# Designing a minibinder against a DUF1488 protein

A phenylalanine on a β-strand, with a helix lying alongside, marked this site on a DUF1488 domain-containing protein from the Sinorhizobium/Ensifer group.

Target sequence: MTKKLDWIVSAAVRYHGVTFSVPRPGRHDEILRPLYQLNAAAAVNGEEGFLTRTGHFLDRREAKRLAVEAGQFRKSARPETDELYTEDLW

Starting 94-residue minibinder: DNSSSEVKRAIIELKRGGEVVAIIEFELEGDVLFTKITDVETGLIVFGDKELSEEKLKKARKALDDKAFSEKVIDIDDKENPLKTALEIAKALQ

The two are predicted to dock like this:
């Protein structure tokens, strides 16, 4: 319960210090499609992850740990791994 | 009045035909400029933070103290991409 003030709020892509995001229930392809038109290098080489309510970018593994800890992880058709995907959340 | 605060802020709205299509929010805390851009059309939200050089910090402070800039509404035409335009405006302070 010590992390009750932080949880996953957005899918995100981070590239060279810039974070592109869409809030829940958005998915990474909703970032990558328009991003490719704007900056193809960011879309191709950007790190896919998540944003928290407090503004932190987490990679998929860090985000999985937070999502489980915060009670956000949900069983889905996708096989469970140590990486978080938006299908696991919404 | 929050002028005693060490944090300076601005909100710039981009409009097309009277509708807000993008929002740029700046927050200057110390020598770090935080930028948030919301593209209303796509739902994309862009965050950036950058530690400014002394020259750029002086420029940013002046811009953020100017109400004509820090509360500006900018009309864009049908051919302009709201996110691209917002990013160009933000780059001018970085």
């Amino acid at each position: 319960m010590t992390k009750k003030l932080d949880w996953i709020v957005s899918a995100a892509v981070r590239y060279h210090g810039v974070t592109f995001s869409v809030p829940r229930p958005g998915r990474h392809d909703e970032i990558l499609r328009p991003l490719y038109q704007l900056n193809a290098a960011a879309a191709v080489n950007g790190e896919e992850g998540f944003l928290t309510r407090t503004g932190h970018f987490l990679d998929r593994r860090e985000a999985k740990r937070l999502a489980v800890e915060a009670g956000q992880f949900r069983k889905s058709a996708r096989p469970e791994t140590d990486e978080l995907y938006t299908e696991d959340l919404w | 009045d929050n002028s005693s605060s060490e944090v300076k802020r601005a909100i710039i709205e981009l409009k097309r035909g009277g509708e807000v299509v993008a929002i740029i929010e700046f927050e200057l805390e110390g020598d770090v400029l935080f930028t948030k851009i919301t593209d209303v059309e796509t739902g994309l939200i862009v965050f950036g933070d950058k530690e400014l050089s002394e020259e750029k910090l002086k420029k940013a402070r002046k811009a953020l103290d100017d109400k004509a800039f820090s509360e500006k509404v900018i009309d864009i035409d049908d051919k302009e991409n709201p996110l691209k335009t917002a990013l160009e405006i933000a780059k001018a302070l970085q």

All structures and binding outcomes here were computational predictions, and none was measured.

The binder's fourth strand paired with the target's strand through backbone hydrogen bonds and laid side chains against target Phe20, while its second helix rested on target Leu38. Each variant was made from, and compared with, the best design so far, called the baseline.

## 1. D49F/L87I

Binder Asp49, on strand 4, grazed target Arg14 and Gly17, while Leu87, on helix 2, leaned on target Leu38. The variant was predicted to bind worse. No reliable pose emerged, so neither the added ring nor the altered branching could be singled out.

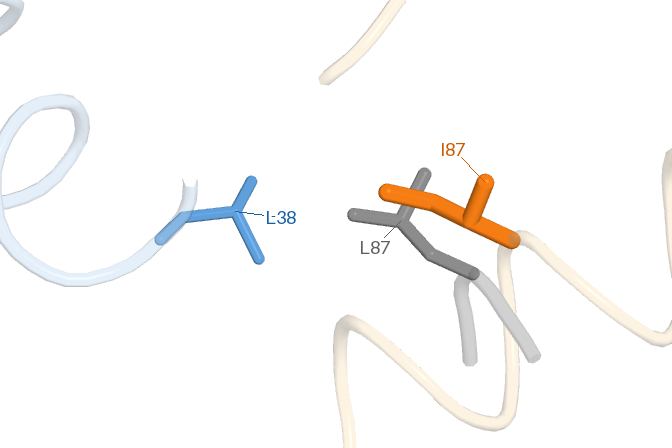
L87I beside target Leu38, with the old side chain in gray, the new one in orange and the target in blue. These views use one predicted model apiece and draw its polar contacts as dashes; the text follows the consensus of the predictions, so the two can differ.

## 2. A92F

Ala92, on the binder's second helix, had no consistent target contact. Phenylalanine here was expected to reduce affinity. The pose became uncertain, and the contacts offered no explanation, although a large ring might have disturbed the binder's own packing.

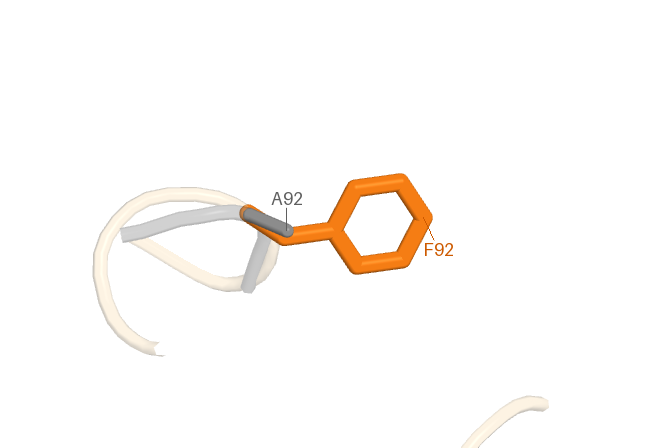
A92F, with no target residue close enough to draw.

## 3. I45F/V46F

On binder strand 4, Ile45 hydrogen-bonded through its backbone to target Ser21 and touched Pro23, while Val46 lay against target Phe20. Two phenylalanines were predicted to destabilize the complex severely. The binder could not be placed reliably, perhaps because one or both rings crowded the paired strands.

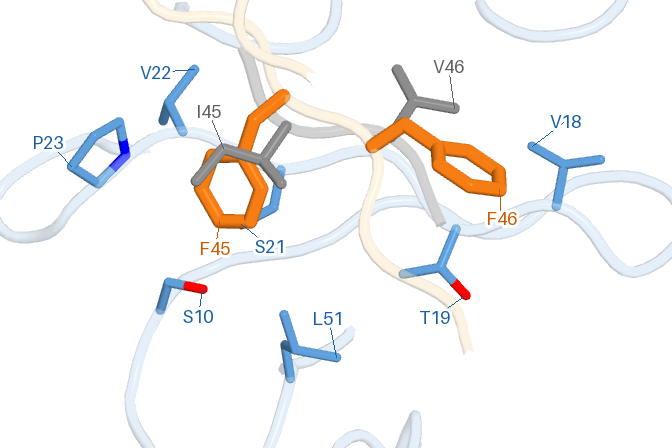
I45F/V46F near target Val18, Thr19, Ser21, Val22 and Pro23.

## 4. L44F/D49S

Binder Leu44, also on strand 4, sat against target Phe20 and Ile31, and binder Asp49 skimmed target Arg14 and Gly17. This pair was predicted to bind far worse, with no dependable pose. Phenylalanine may have been too bulky between the target's strand and helix, but its effect was not isolated.

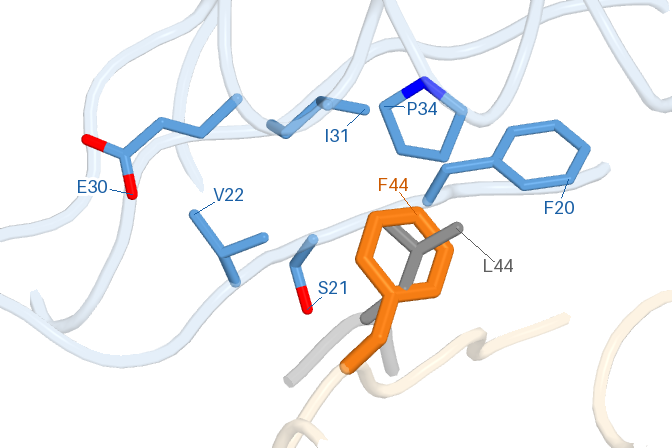
L44F among target Phe20, Val22, Ile31 and Pro34.

## 5. F47L

Binder Phe47 shared a backbone hydrogen bond with target Thr19 and rested its ring on Leu51. Leucine left predicted affinity about the same and was not kept. The hydrogen bond survived while the Leu51 contact disappeared, suggesting that the ring was dispensable.

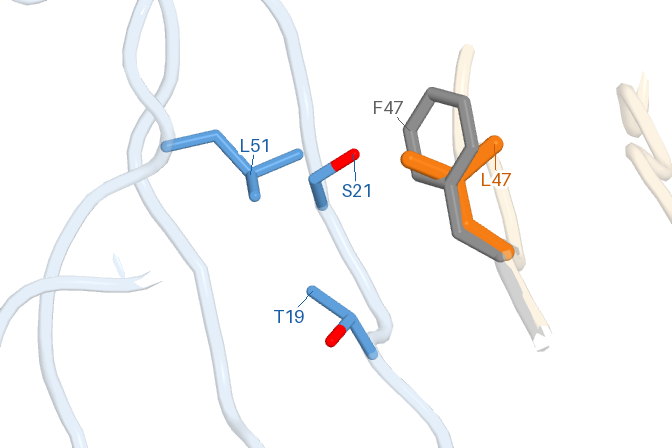
F47L with target Thr19, Ser21 and Leu51.

## 6. G48A/K84M/L87K

Gly48, on binder strand 4, brushed target Gly17, while Lys84 and Leu87 met target Leu38 from helix 2. Together the replacements were expected to reduce affinity sharply. No trustworthy pose remained. Putting a charge in place of the hydrophobic Leu87 was a plausible cause, though either other replacement could have contributed.

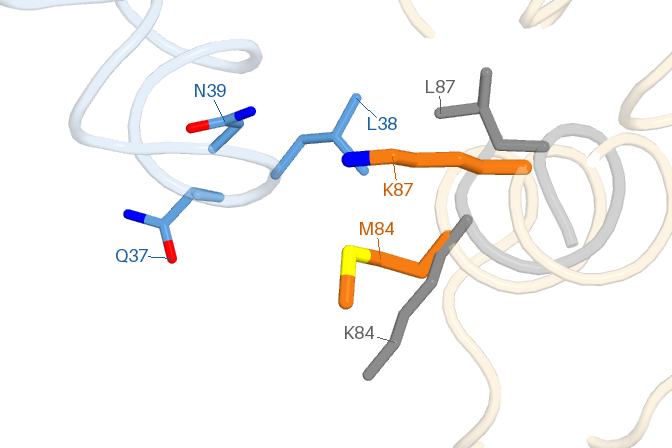
K84M/L87K opposite target Gln37, Leu38 and Asn39.

## 7. I45S/F47W

Binder Ile45 and Phe47 paired with target Ser21 and Thr19, and touched Pro23 and Leu51, respectively. The variant was predicted to bind worse, and its placement was unclear. Serine favors strands less than isoleucine does, and tryptophan needs more room than phenylalanine, so either might have weakened the pairing.

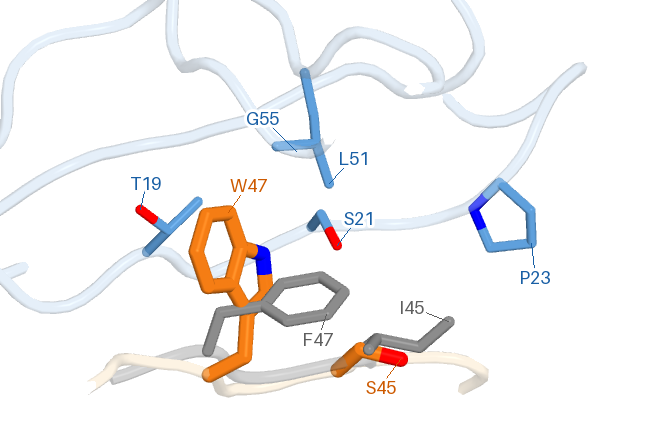
I45S/F47W near target Thr19, Ser21, Pro23 and Leu51.

## 8. L87Q

Binder Leu87, in contact with target Leu38, became glutamine. This single replacement was predicted to destabilize the complex greatly. No new contacts could be assigned, but a polar amide probably made a poor substitute for leucine against this hydrophobic patch.

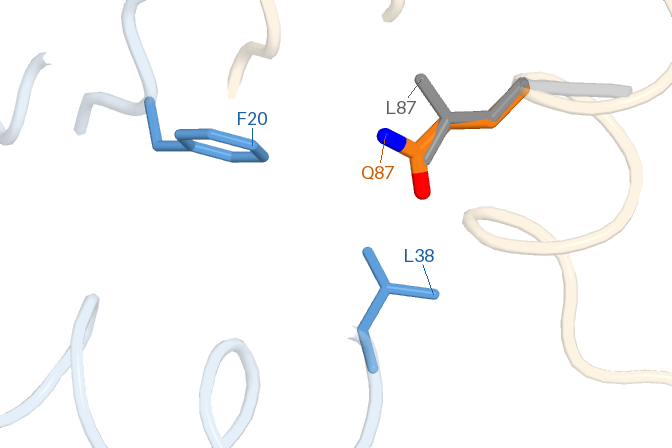
L87Q laid onto the baseline's pose, with target Phe20 and Leu38.

## 9. I45Y

Tyrosine replaced binder Ile45, the backbone partner of target Ser21 and a neighbor of Pro23. The variant was predicted to bind worse and lacked a convincing pose. Tyrosine can make the same backbone bonds, so the likely problem was exchanging a compact, β-branched side chain for a long aromatic one.

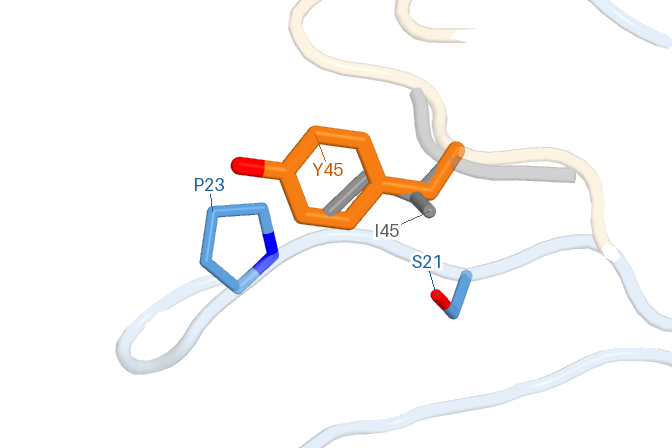
I45Y beside target Ser21 and Pro23.

## 10. L44V/I45L/F47M

Along binder strand 4, Leu44 touched target Phe20 and Ile31, Ile45 met target Ser21 and Pro23, and Phe47 met target Thr19 and Leu51. The combination was expected to reduce affinity, leaving the starting design as the baseline. The pose was unresolved and no one replacement could be blamed, but keeping the strand hydrophobic was apparently not enough.

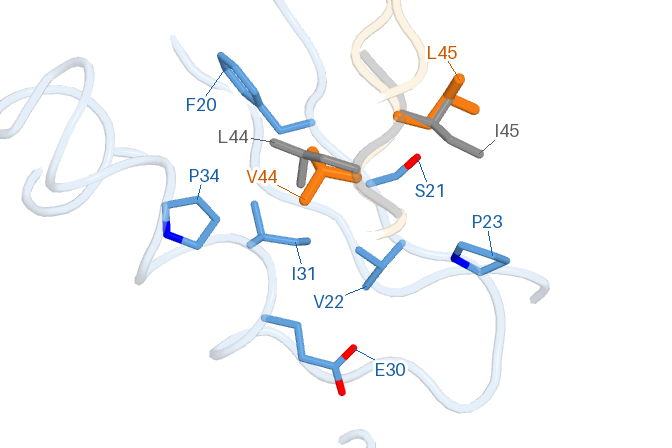
L44V/I45L near target Phe20, Ser21, Pro23 and Ile31.

## 11. K84P

Binder Lys84 lay against target Leu38 from helix 2. With proline there, the design was predicted to bind far worse and had no well-defined pose. Proline restricts the backbone and lacks an amide hydrogen, so it may have distorted the helix as well as removing lysine's long aliphatic stem.

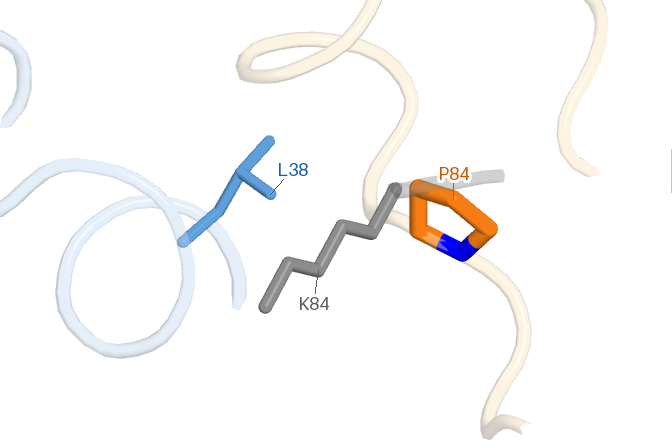
K84P laid onto the baseline's pose, with target Leu38.

## 12. L44V

Binder Leu44, which contacted target Phe20 and Ile31, was shortened to valine. The replacement was expected to enhance affinity greatly, and this variant became the baseline.

Val44 kept the Phe20 contact and gave up Ile31, while binder Thr42 gained a contact with target Pro34. A smaller, strand-favoring side chain may have let the two surfaces settle together. The same replacement had appeared in variant 10, so I45L, F47M or both had apparently outweighed it there.

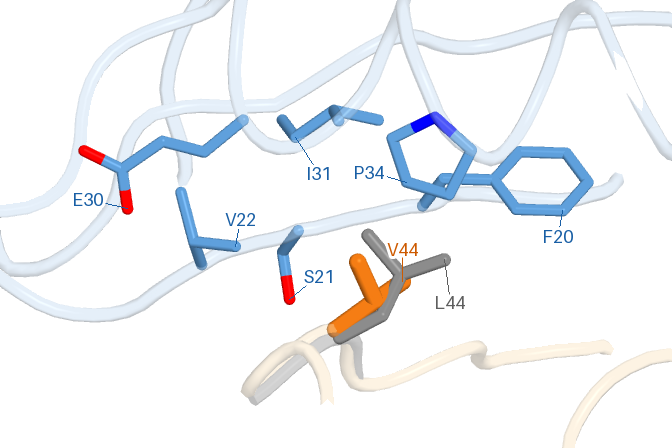
L44V among target Phe20, Val22, Ile31 and Pro34.

## 13. F47Q/D66N

Binder Phe47 bonded to the backbone of target Thr19 and touched Leu51, whereas Asp66 sat in a binder loop without a regular target partner. The pair was predicted to stabilize the complex, and both replacements joined Val44 in the baseline.

Gln47 retained the Thr19 bond but not the Leu51 contact, and Asn66 gained no lasting contact. Binder Thr42 lost its contact with target Pro34, and binder Ile45 lost a hydrogen bond to target Ser21, although their backbone pairing remained. These losses did not explain the gain, and neither replacement was tested alone.

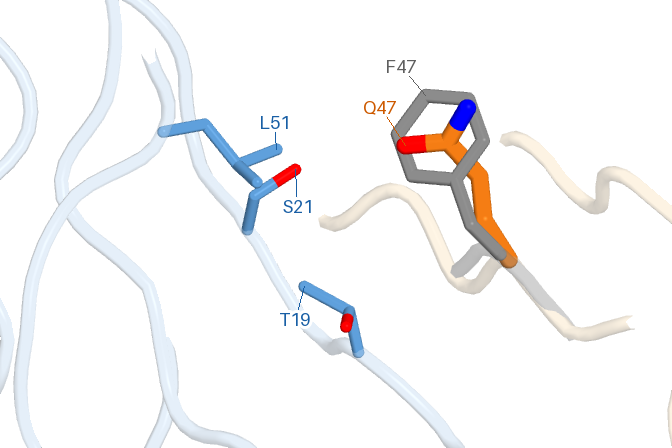
F47Q with target Thr19, Ser21 and Leu51.

## 14. V7T

Val7, in a binder loop, made no persistent contact with the target. Threonine was expected to leave affinity essentially unchanged and was not adopted. It also stayed off the interface, where a similarly shaped side chain probably mattered little.

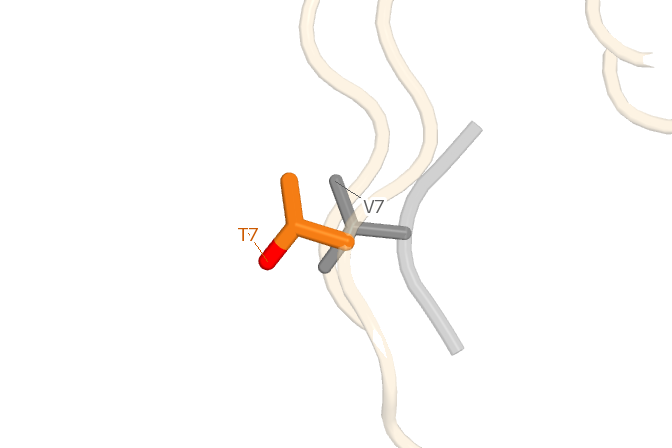
V7T, with no target residue within drawing range.

## 15. V44I/E54P/K91A

In the current baseline, binder Val44 rested on target Val22, while Glu54 on helix 1 and Lys91 on helix 2 had no stable target contacts. The variant was predicted to bind better, and all three replacements were carried forward.

Ile44 held Val22 and also reached target Pro34, while Pro54 and Ala91 remained outside the interface. Isoleucine adds a carbon while preserving β-branching, which may have filled the space more fully, but the helix replacements could also have helped.

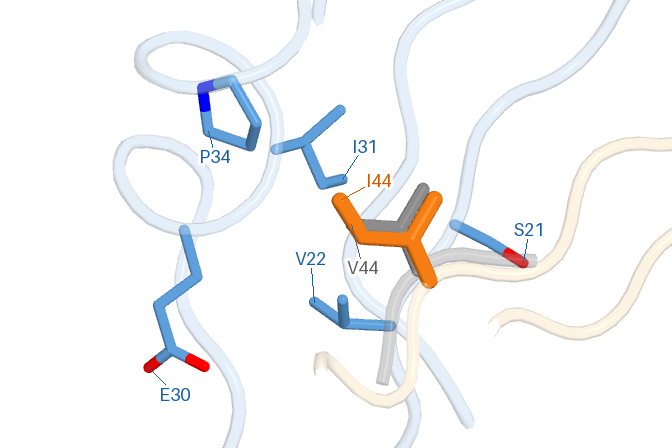
V44I among target Val22, Ile31 and Pro34.

## 16. I44H/I45Q/L83F

Binder Ile44 touched target Val22 and Pro34, Ile45 paired with target Ser21, and Leu83 on helix 2 met target Leu38. These replacements were predicted to destabilize the complex severely. No credible pose was found. Losing two hydrophobic, β-branched strand residues was a likely cause, though the larger ring at 83 could not be excluded.

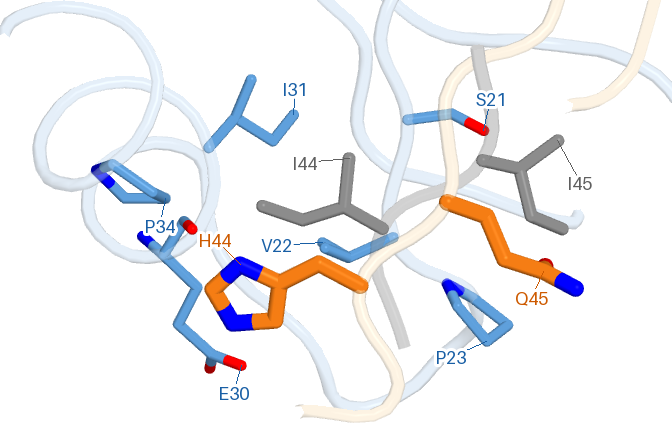
I44H/I45Q near target Ser21, Val22, Pro23 and Pro34.

## 17. K36R/E55K

Neither Lys36, on binder strand 3, nor Glu55, on helix 1, consistently touched the target. Predicted binding was about the same, so the baseline stood. The new residues did not engage the target either, which probably explained why even a charge reversal was tolerated.

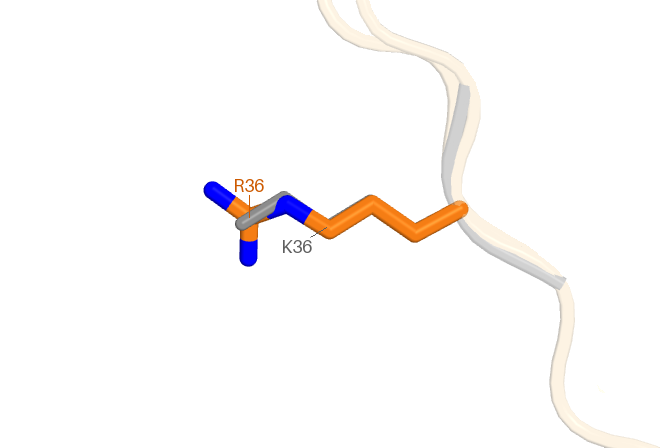
K36R, with no target residue near enough to show.

## 18. I11T/A91S

Ile11, on binder strand 1, and Ala91, on helix 2, both lacked sustained target contacts. The variant was predicted to bind about as well as the baseline and was not retained. Both new hydroxyl-bearing side chains stayed out of the interface, consistent with the neutral result.

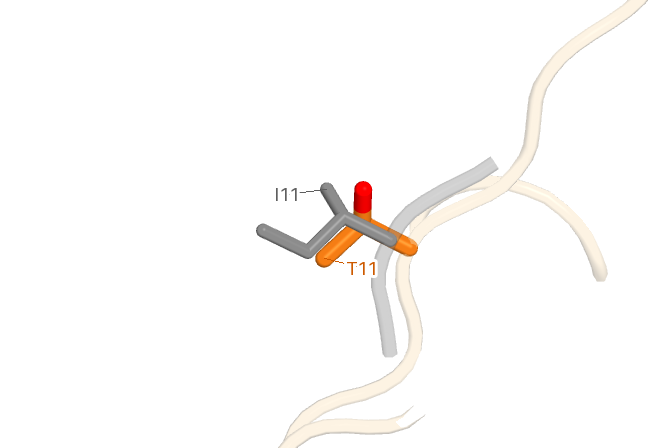
I11T, with no target residue close enough to appear.

## What this target wants from a binder

Variant 15 was the best overall and was predicted to bind far better than the starting design, from which it differed by L44I/F47Q/E54P/D66N/K91A. Its interface was modelled with confidence.

Final sequence: DNSSSEVKRAIIELKRGGEVVAIIEFELEGDVLFTKITDVETGIIVQGDKELSPEKLKKARKALDNKAFSEKVIDIDDKENPLKTALEIAAALQ

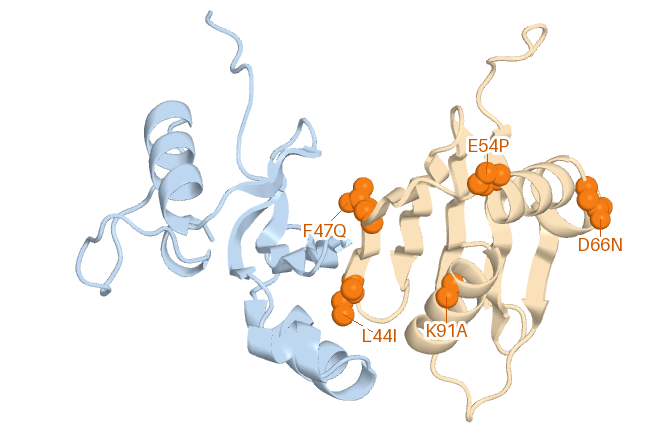
The final complex, with the target in pale blue, the binder in pale orange and side chains that differ from the start as orange spheres.

The predictions favored a binder strand whose backbone paired with target Ser21 and Thr19 at positions 45 and 47. Compact, hydrophobic, β-branched side chains suited positions 44 to 46: valine or isoleucine at 44, facing target Val22 and Pro34, then Ile45, and Val46 against target Phe20. Position 47 seemed to matter mainly for its backbone, accepting leucine or, alongside D66N, glutamine.

On binder helix 2, Leu83 and Lys84 supplied aliphatic contact with target Leu38. Leucine also remained the favored residue at 87, although it was no longer among the final contacts.

The predictions disfavored tyrosine at 45, proline at 84, a polar residue at 87 and phenylalanine at 92. Every other variant with an aromatic or polar residue at 44 to 46 also fared worse, though those replacements were only tested in combination.